An antibody Fv designed against a DUF1257 protein

The target was a DUF1257 domain-containing protein from Chloroflexota. Its binding site brought together the amino terminus, a loop bearing an arginine and a tryptophan, and a methionine-bearing loop that led into a helix.

Target sequence: MSKFVRIKTELRDLRILKQVLDDLKLNYQENQRYTHRWSGFSGEVALLVQTKGATFAFRPTPEGAYEAIGDDMQLKAVQTHLNAIQQRYAYHKVLEEAQAAGFALVEERTDREGVIRLTVRRWA

Starting antibody Fv: VH: QVQLVQSGAEVKKPGSSVKVSCKASGYTSTDAYISWVRQAPGQGLEYLGIIIPEFDATNYNEKFKGRVTITADKSTSTAYMELSSLRSEDTAVYYCAREEFDVETQRRVIGVWGQGTMVTVSS VL: DVVMTQSPLSLPVTLGQPASISCRSSQSLLDGNGDTYLYWFQQRPGQSPRRLIYEVSNRASGVPDRFSGSGSGTDFTLKISRVEAEDVGVYYCMQGIQPPITFGQGTKLEIK

Here is the predicted structure of the unmutated complex.
């Protein structure tokens, strides 16, 4: 029997989160109802993500971040996706902050451990 | 070790309701599933539903949806199963069963069963 | 619903001889983490069911090592290496991969 799981994240900006899902080519629907079959849990979610190996969702918390919710029978796949989502989200946050401070992206690298490294230069 | 103690046998008339209690004693966890299963005389096991008391969340077998209600009282470590609109074919022993953590294998399993509650439905 | 099919439904065995019970599911019981949700229960005459084997092959605490489980996917087997008088009863397989929980029909083990 599976358990309903809730995973804390630091993902706060829904616009950026949607951009990240698009970048990773993950199918999602907005403003859906998530249901967990074993527990009968049912609740509204901001984003419902459906992949071949997992279904999980994002819902807002009172603290302003989104939590990921899902089924522990798929937890390995869910955690793999969350790791990629959080990494890509951090990339977009850094890029937006650099652009707002008058910097432009010059180079983007991904090392063999999957770490994204950015080189930026000031316009002025 | 957890033990599950159920309420006593009941004789009911058709069309009435029965509510069976299942009290956990000893060491217990609040995040475990509590399942309800019945067994008609001379027959196999049939699932009724499940509750996770921590979330007040339930799942019912569709066969019994609309007639079965499963609740829990976390303060007394007691789960309840109520079956309404009783018929003669509801005559059975009703069991509660609890998911337990097996320390030797580090896995969660359905492992502890109550002693059963005989419910007889007759005119 | 996942259909669980046991064979045989009746199993007369001579004391000290091995016994084997088959259970098949209508769909795979494997989850996304590589865990298989197949369970065996023993119900002795006049008693509640008790756990015997969980997740295919793991013996529950207090279960003698003459009991073993095996299988994968949709085909599973419970074996008793040397049947003892206390092993008389009905054995059920159960799946926990998808609601509702479903059981096999039961296999009645008897001493002949």
């Amino acid at each position: 029997m599976s358990k309903f799981v809730r995973i804390k994240t630091e993902l706060r900006d829904l616009r950026i989160l949607k951009q990240v899902l698009d970048d990773l080519k993950l199918n999602y629907q907005e403003n859906q109802r998530y249901t967990h079959r074993w527990s009968g849990f049912s609740g509204e979610v901001a984003l419902l993500v459906q992949t071949k190996g997992a279904t999980f969702a994002f819902r807002p918390t009172p603290e302003g971040a989104y939590e990921a919710i899902g089924d522990d029978m798929q937890l390995k796949a869910v955690q793999t996706h969350l790791n990629a989502i959080q990494q890509r989200y951090a990339y977009h946050k850094v890029l937006e902050e650099a652009q707002a401070a008058g910097f432009a992206l010059v180079e983007e690298r991904t090392d063999r451990e999957g770490v994204i490294r950015l080189t930026v230069r000031r316009w002025a | 070790q957890v033990q599950l103690v159920q309420s006593g046998a009941e004789v009911k008339k058709p069309g009435s309701s029965v509510k069976v209690s299942c009290k956990a004693s000893g060491y217990t966890s609040t995040d475990a599933y509590i399942s309800w299963v019945r067994q008609a005389p001379g027959q196999g096991l049939e699932y009724l539903g499940i509750i996770i008391p921590e979330f007040d969340a339930t799942n019912y077998n569709e066969k019994f949806k609309g007639r079965v209600t499963i609740t829990a009282d976390k303060s007394t470590s007691t789960a309840y199963m109520e079956l309404s609109s009783l018929r003669s074919e509801d005559t059975a022993v009703y069991y509660c069963a609890r998911e337990e953590f097996d320390v030797e294998t580090q896995r969660r399993v359905i492992g502890v069963w109550g002693q059963g509650t005989m419910v007889t439905v007759s005119s | 619903d996942v259909v669980m099919t046991q064979s045989p439904l009746s199993l007369p065995v001579t004391l000290g001889q091995p016994a084997s019970i088959s259970c098949r599911s209508s769909q795979s019981l494997l989850d996304g983490n590589g865990d298989t949700y197949l369970y065996w229960f023993q119900q002795r005459p006049g008693q509640s069911p008790r756990r015997l084997i969980y997740e295919v092959s793991n013996r529950a605490s207090g279960v003698p090592d003459r009991f073993s489980g095996s299988g994968s996917g949709t085909d599973f087997t419970l074996k008793i290496s040397r049947v003892e008088a206390e092993d008389v009863g009905v054995y059920y397989c159960m799946q926990g991969i998808q609601p509702p929980i479903t059981f096999g029909q039961g296999t009645k083990l008897e001493i002949k």

Every structure and binding outcome described here was predicted by computation, and none was measured. Residues were numbered sequentially along each chain, without an antibody numbering scheme, and binder residues were labelled heavy or light. Each mutant was made from and compared with the working design, the best found up to that point.

The first mutant was heavy Asp31→Asn/light Ile97→Leu. The aspartate's backbone had hydrogen-bonded to target Lys3, and the isoleucine's to target Trp38, with the isoleucine also resting against target Met73. Predicted affinity decreased. The complex could not be modelled reliably, so no contacts explained the cost of these conservative replacements.

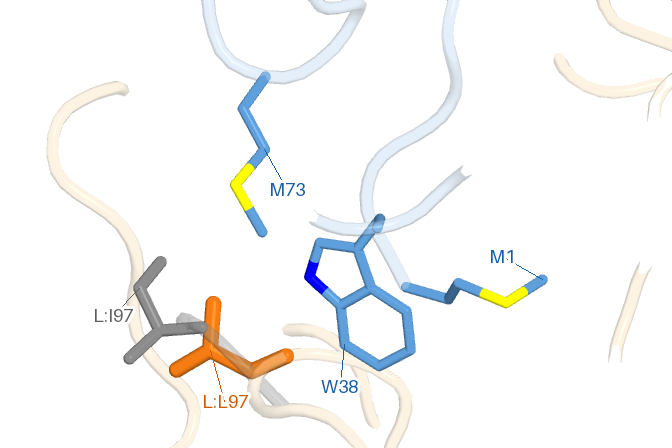
Light Ile97→Leu near target Met1, Trp38 and Met73, with the old side chain in gray, the new one in orange and target residues in blue. Here and below, any dashes link polar atoms that lie close in one sampled model; the discussion ignores those that don't recur across predictions.

Heavy Tyr33→Phe/heavy Phe55→Tyr removed one hydroxyl and added another. The tyrosine had lain against target Met1, Ser2, Lys3 and Trp38 and hydrogen-bonded to the Ser2 backbone, while the phenylalanine had only grazed target Arg6. The pair lowered predicted affinity and gave no dependable structure. Loss of the tyrosine's hydrogen bond was one possible cause, but was not tested alone.

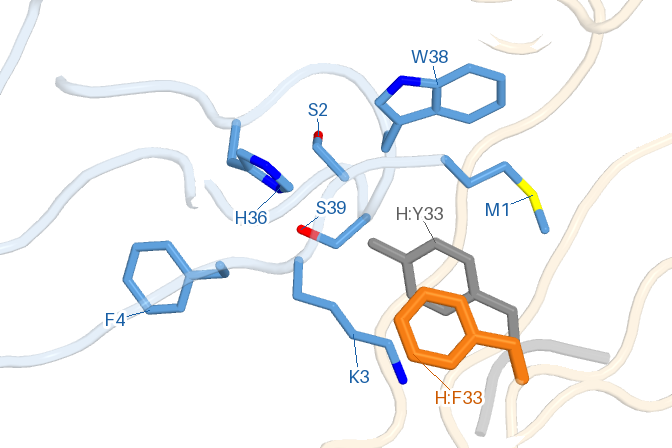
Heavy Tyr33→Phe, overlaid on the earlier design's pose, near target Met1, Ser2, Lys3 and Trp38.

Light Gly96→Thr/light Gln98→Glu altered CDR-L3, where the glycine had shared a backbone hydrogen bond with target Met1 and the glutamine had leaned on target Arg37. Predicted affinity increased, and this mutant became the working design. The threonine kept the backbone bond, added another hydrogen bond to the Met1 backbone and touched both Met1 and target Trp38. The glutamate formed a salt bridge with Arg37. Closer packing and complementary charge may both have helped.

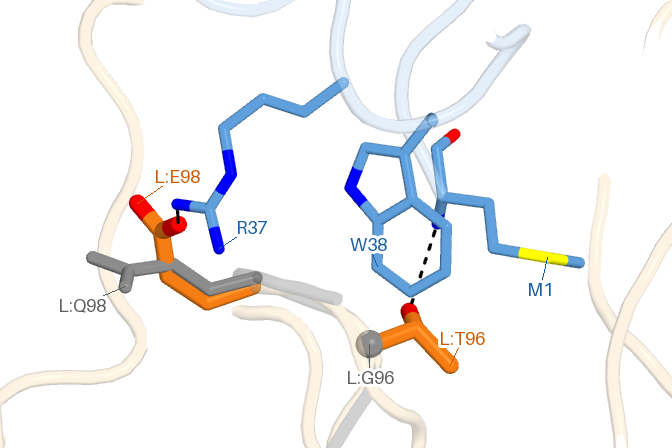
Light Gly96→Thr/light Gln98→Glu beside target Met1, Arg37 and Trp38.

In light Asp31→Phe/light Glu98→Trp, aromatic rings replaced an aspartate lying against target Met73 and the glutamate paired with target Arg37. A large decrease in predicted affinity followed, with no trustworthy model of the complex. Tryptophan could not preserve the salt bridge, which plausibly accounted for part of the loss.

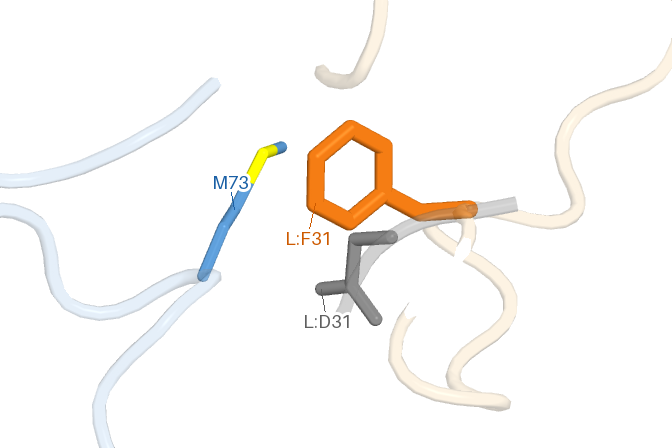
Light Asp31→Phe beside target Met73.

Heavy Asp31→Asn/light Pro99→Ile revisited the aspartate whose backbone bonded to target Lys3. The proline had nestled against target Arg37 and Trp38, with a hydrogen bond from its backbone to Arg37. Predicted affinity decreased sharply, and the binding geometry was left uncertain. Because proline restricts the backbone, its removal may have loosened CDR-L3, although the asparagine could also have contributed.

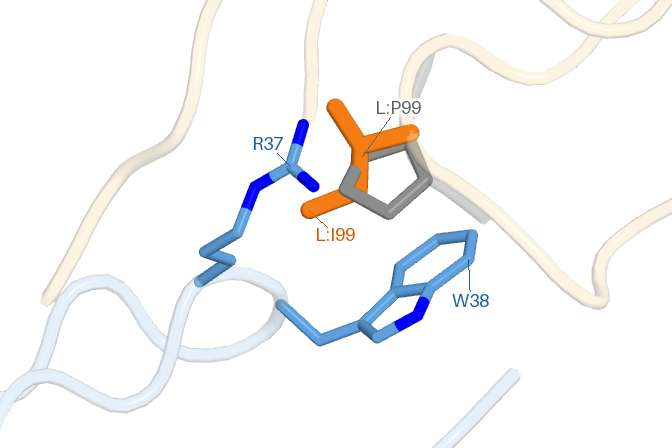
Light Pro99→Ile beside target Arg37 and Trp38.

Heavy Arg108→Leu/light Ile97→Ala removed a positive charge near the similarly charged target Lys3 and shortened a side chain that touched target Met73. Predicted affinity fell greatly. No convincing bound arrangement emerged, but any relief of repulsion was apparently outweighed, perhaps by the loss of hydrophobic contact.

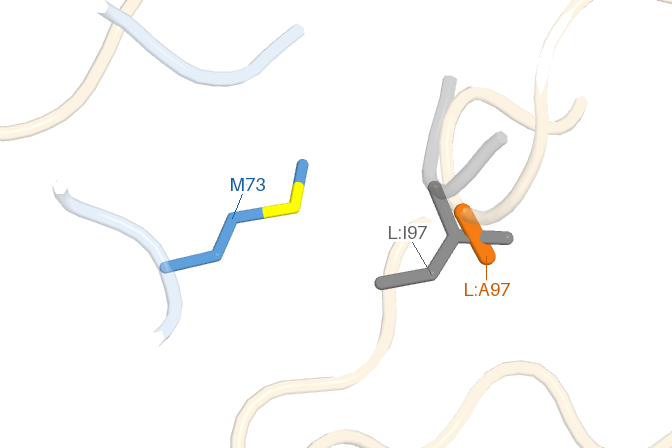
Light Ile97→Ala, overlaid on the earlier design's pose, near target Met73.

Heavy Ile52→Thr/light Tyr37→Gln changed a CDR-H2 residue touching target Ser39 and a CDR-L1 residue touching target Met73. Predicted affinity increased greatly, and both replacements entered the working design. Each kept its neighbour, and the threonine added a hydrogen bond to the Ser39 backbone. Elsewhere, heavy Glu54 gained a salt bridge with target Arg6 and heavy Phe55 reached target Phe4, while heavy Thr58 lost its backbone bond to Ser39 and CDR-L3 gave up some packing. The smaller, polar side chains may have let the antibody settle toward the target's first strand.

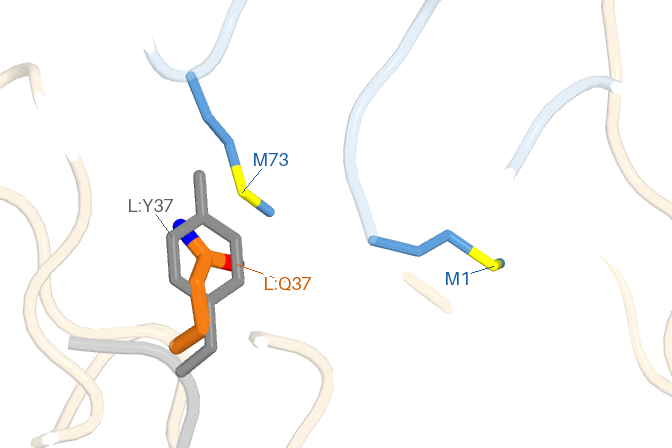
Light Tyr37→Gln near target Met1 and Met73.

Next came heavy Tyr33→Arg/heavy Glu54→Asp. The tyrosine had by then contacted target Met1, Lys3, Trp38 and Ser39 and bonded to the backbone of target Ser2 and Phe4, while the glutamate had paired with target Arg6. Predicted affinity was essentially unchanged, and the working design was retained. The new arginine lay against Met1 and hydrogen-bonded to the backbone of Met1 and Ser2, whereas the shorter aspartate made no lasting contact. Either the arginine compensated or the salt bridge mattered little.

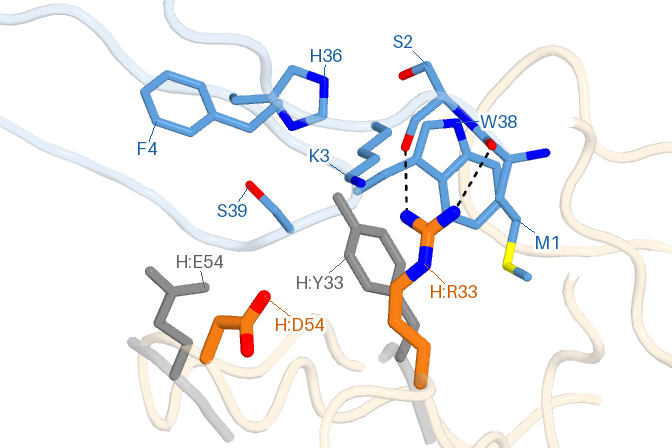
Heavy Tyr33→Arg/heavy Glu54→Asp with target Met1 to Phe4, Trp38 and Ser39.

Heavy Tyr33→Arg/light Asp31→Leu replaced the same tyrosine at the target's amino terminus, now together with the aspartate beside target Met73. This combination decreased predicted affinity steeply. The arginine made much the same contacts as before and the leucine still touched Met73, but heavy Glu54 lost its salt bridge and heavy Phe55 left target Phe41. Since the arginine had been tolerated in the preceding mutant, suspicion fell on the leucine, whose hydrocarbon side chain may have supported the CDR-L1 turn less well than aspartate.

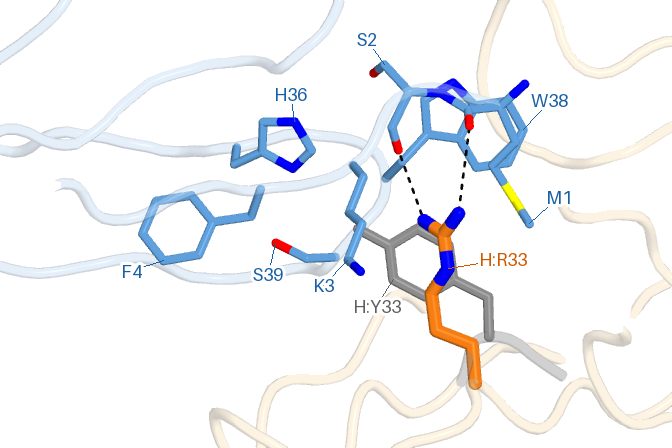
Heavy Tyr33→Arg with target Met1 to Phe4, Trp38 and Ser39.

Heavy Asn59→Lys/light Thr96→Leu exchanged two residues that hydrogen-bonded to the target backbone, at Arg37 and Met1 respectively. Predicted affinity dropped substantially, and the antibody could not be placed with confidence. Losing short polar side chains suited to those backbone groups was a possible explanation.

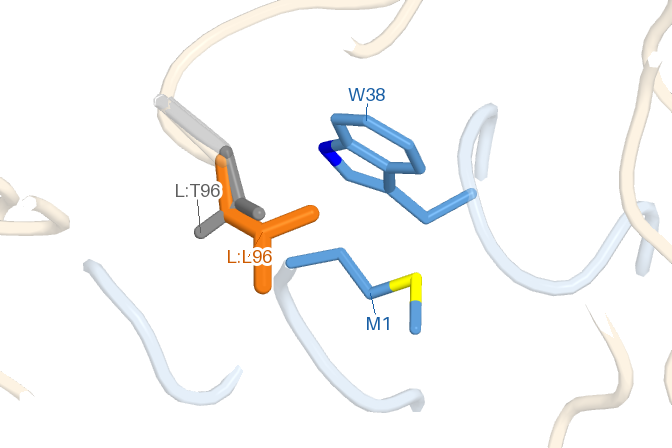
Light Thr96→Leu, overlaid on the earlier design's pose, near target Met1 and Trp38.

Heavy Tyr33→Trp/light Thr96→Trp enlarged two residues that touched target Met1 and bonded to the amino-terminal backbone. Predicted affinity stayed about level, and neither replacement was kept. The heavy-chain tryptophan rested on target Met1 and Ser2, and the light-chain one on target Lys3 and Trp38. Lys3 lost a salt bridge with heavy Glu99 but gained a hydrogen bond with light Gln37. Broad aromatic contact may have offset the missing polar bonds.

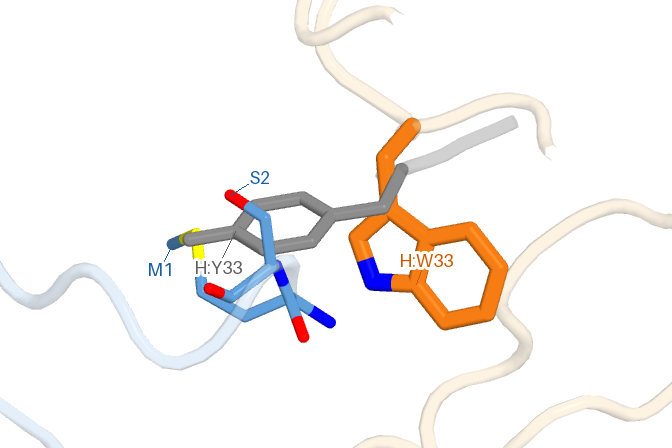
Heavy Tyr33→Trp near target Met1 and Ser2, with the old binder overlaid on the new pose.

Light Thr96→Arg/light Ile97→Val replaced the threonine bonded to target Met1 and an isoleucine that now only brushed target Trp38 and Met73. The result was a large decrease in predicted affinity. The arginine left Met1 for a salt bridge with target Asp72, heavy Ile110 also lost Met1, and the valine remained peripheral. As tryptophan had been accommodated at light position 96, bulk alone seemed a poorer explanation than a positive charge near the target's amino terminus and Lys3.

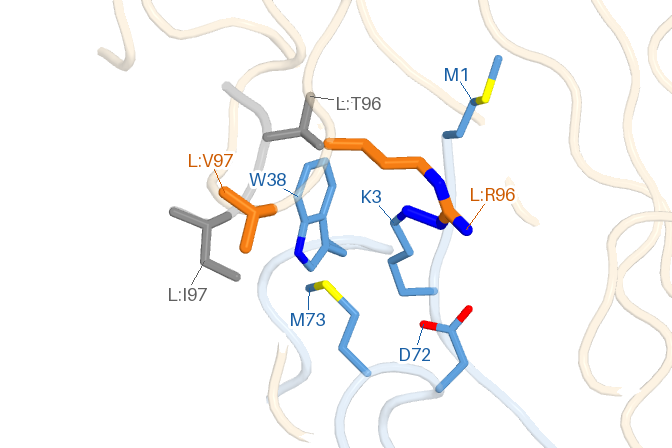
Light Thr96→Arg/light Ile97→Val among target Met1, Lys3, Trp38, Asp72 and Met73.

In heavy Ala57→Ser/light Asn33→Leu, the alanine had touched target Gly40, and the asparagine had hydrogen-bonded to the backbone of target Asp72, Met73, Leu75 and Lys76. Predicted affinity decreased markedly. The serine bonded to the backbone of target Ser39, but the leucine merely rested on Met73, and light Gly32 lost its backbone bond to that residue. Leucine has no amide with which to engage backbone groups, so the loss of this network was the likelier cause.

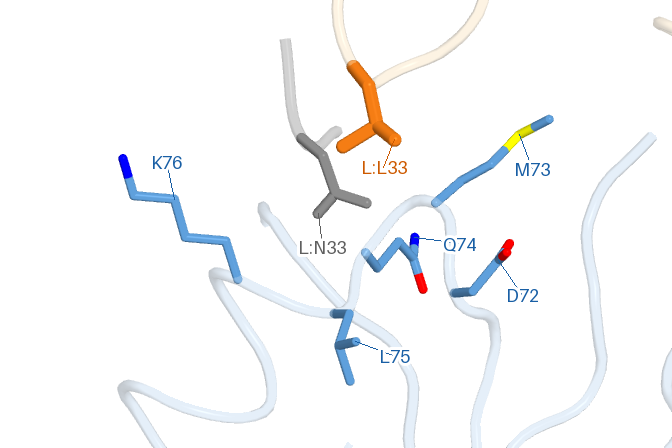
Light Asn33→Leu beside target Asp72 to Lys76.

Heavy Ile34→Thr/heavy Arg107→Lys involved residues in CDR-H1 and CDR-H3 that had no persistent contact with the target. Predicted affinity increased, and the pair was carried into the working design. Neither new residue engaged the target steadily, but heavy Phe55 gained target Arg6 and Arg59, heavy Ala57 moved from target Gly40 to Phe41, and some packing around target Ser39 disappeared. The effect was presumably indirect, perhaps through loop shape.

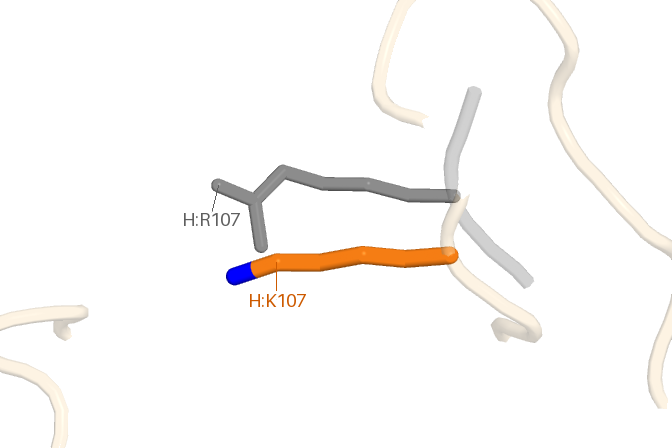
Heavy Arg107→Lys, with the old binder overlaid on the new pose and no target residue near enough to draw.

Light Gln37→Trp/light Pro99→Ile replaced the glutamine beside target Met73 and the proline against target Arg37 and Trp38. Predicted affinity decreased greatly. The tryptophan touched target Met1 as well as Met73, but the isoleucine kept only Trp38, and light Gly32 and Asn33 lost hydrogen bonds to the target's Asp72–Met73 backbone. The large ring may have displaced CDR-L1, although the proline replacement had also appeared in an earlier steep decline.

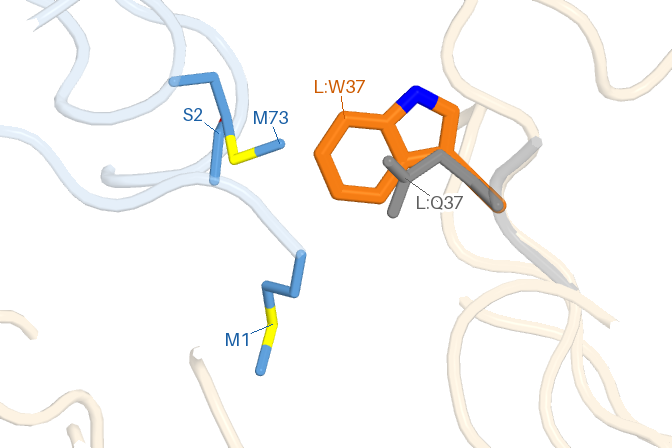
Light Gln37→Trp near target Met1, Ser2 and Met73, with the old binder overlaid on the new pose.

The best design overall combined heavy Ile34→Thr/Ile52→Thr/Arg107→Lys with light Tyr37→Gln/Gly96→Thr/Gln98→Glu. Its predicted affinity was far above that of the starting antibody, and its interface was modelled with moderate confidence.

Final design: VH: QVQLVQSGAEVKKPGSSVKVSCKASGYTSTDAYTSWVRQAPGQGLEYLGIITPEFDATNYNEKFKGRVTITADKSTSTAYMELSSLRSEDTAVYYCAREEFDVETQKRVIGVWGQGTMVTVSS VL: DVVMTQSPLSLPVTLGQPASISCRSSQSLLDGNGDTQLYWFQQRPGQSPRRLIYEVSNRASGVPDRFSGSGSGTDFTLKISRVEAEDVGVYYCMQTIEPPITFGQGTKLEIK

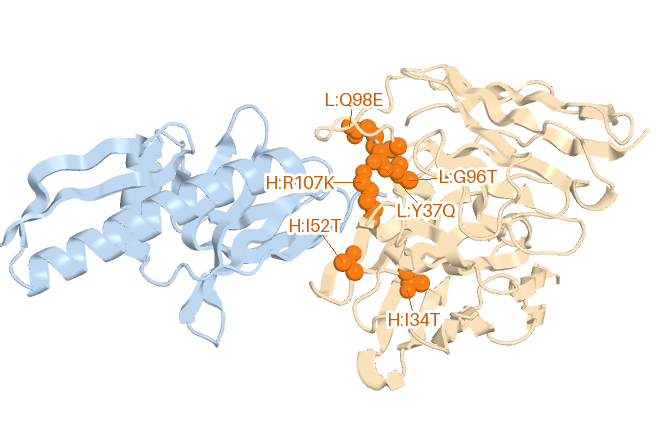
The whole final complex, with the target in pale blue, the binder in pale orange and side chains that differ from the start as orange spheres.

Because replacements came in pairs, preferences at single positions remained inferences. The predictions favored enclosing target Met1 and Trp38 with heavy Tyr33 and Ile50 and light Thr96, Pro99 and Ile101, with an acid at light position 98 facing target Arg37. They favored short polar side chains along the target backbone, notably light Asn33 at the Asp72–Lys76 segment and heavy Asn59 and Thr52 near the Arg37–Ser39 loop, with light Asp31 and Gln37 flanking target Met73. The aromatic heavy Phe55 covered target Phe4, Arg6, Phe41 and Arg59, beside a possibly dispensable salt bridge from heavy Glu54. The predictions disfavored mutants that put hydrophobic residues at light positions 31 or 33, arginine or leucine at light 96, or tryptophan at light 37 or 98, and those that gave up light Pro99.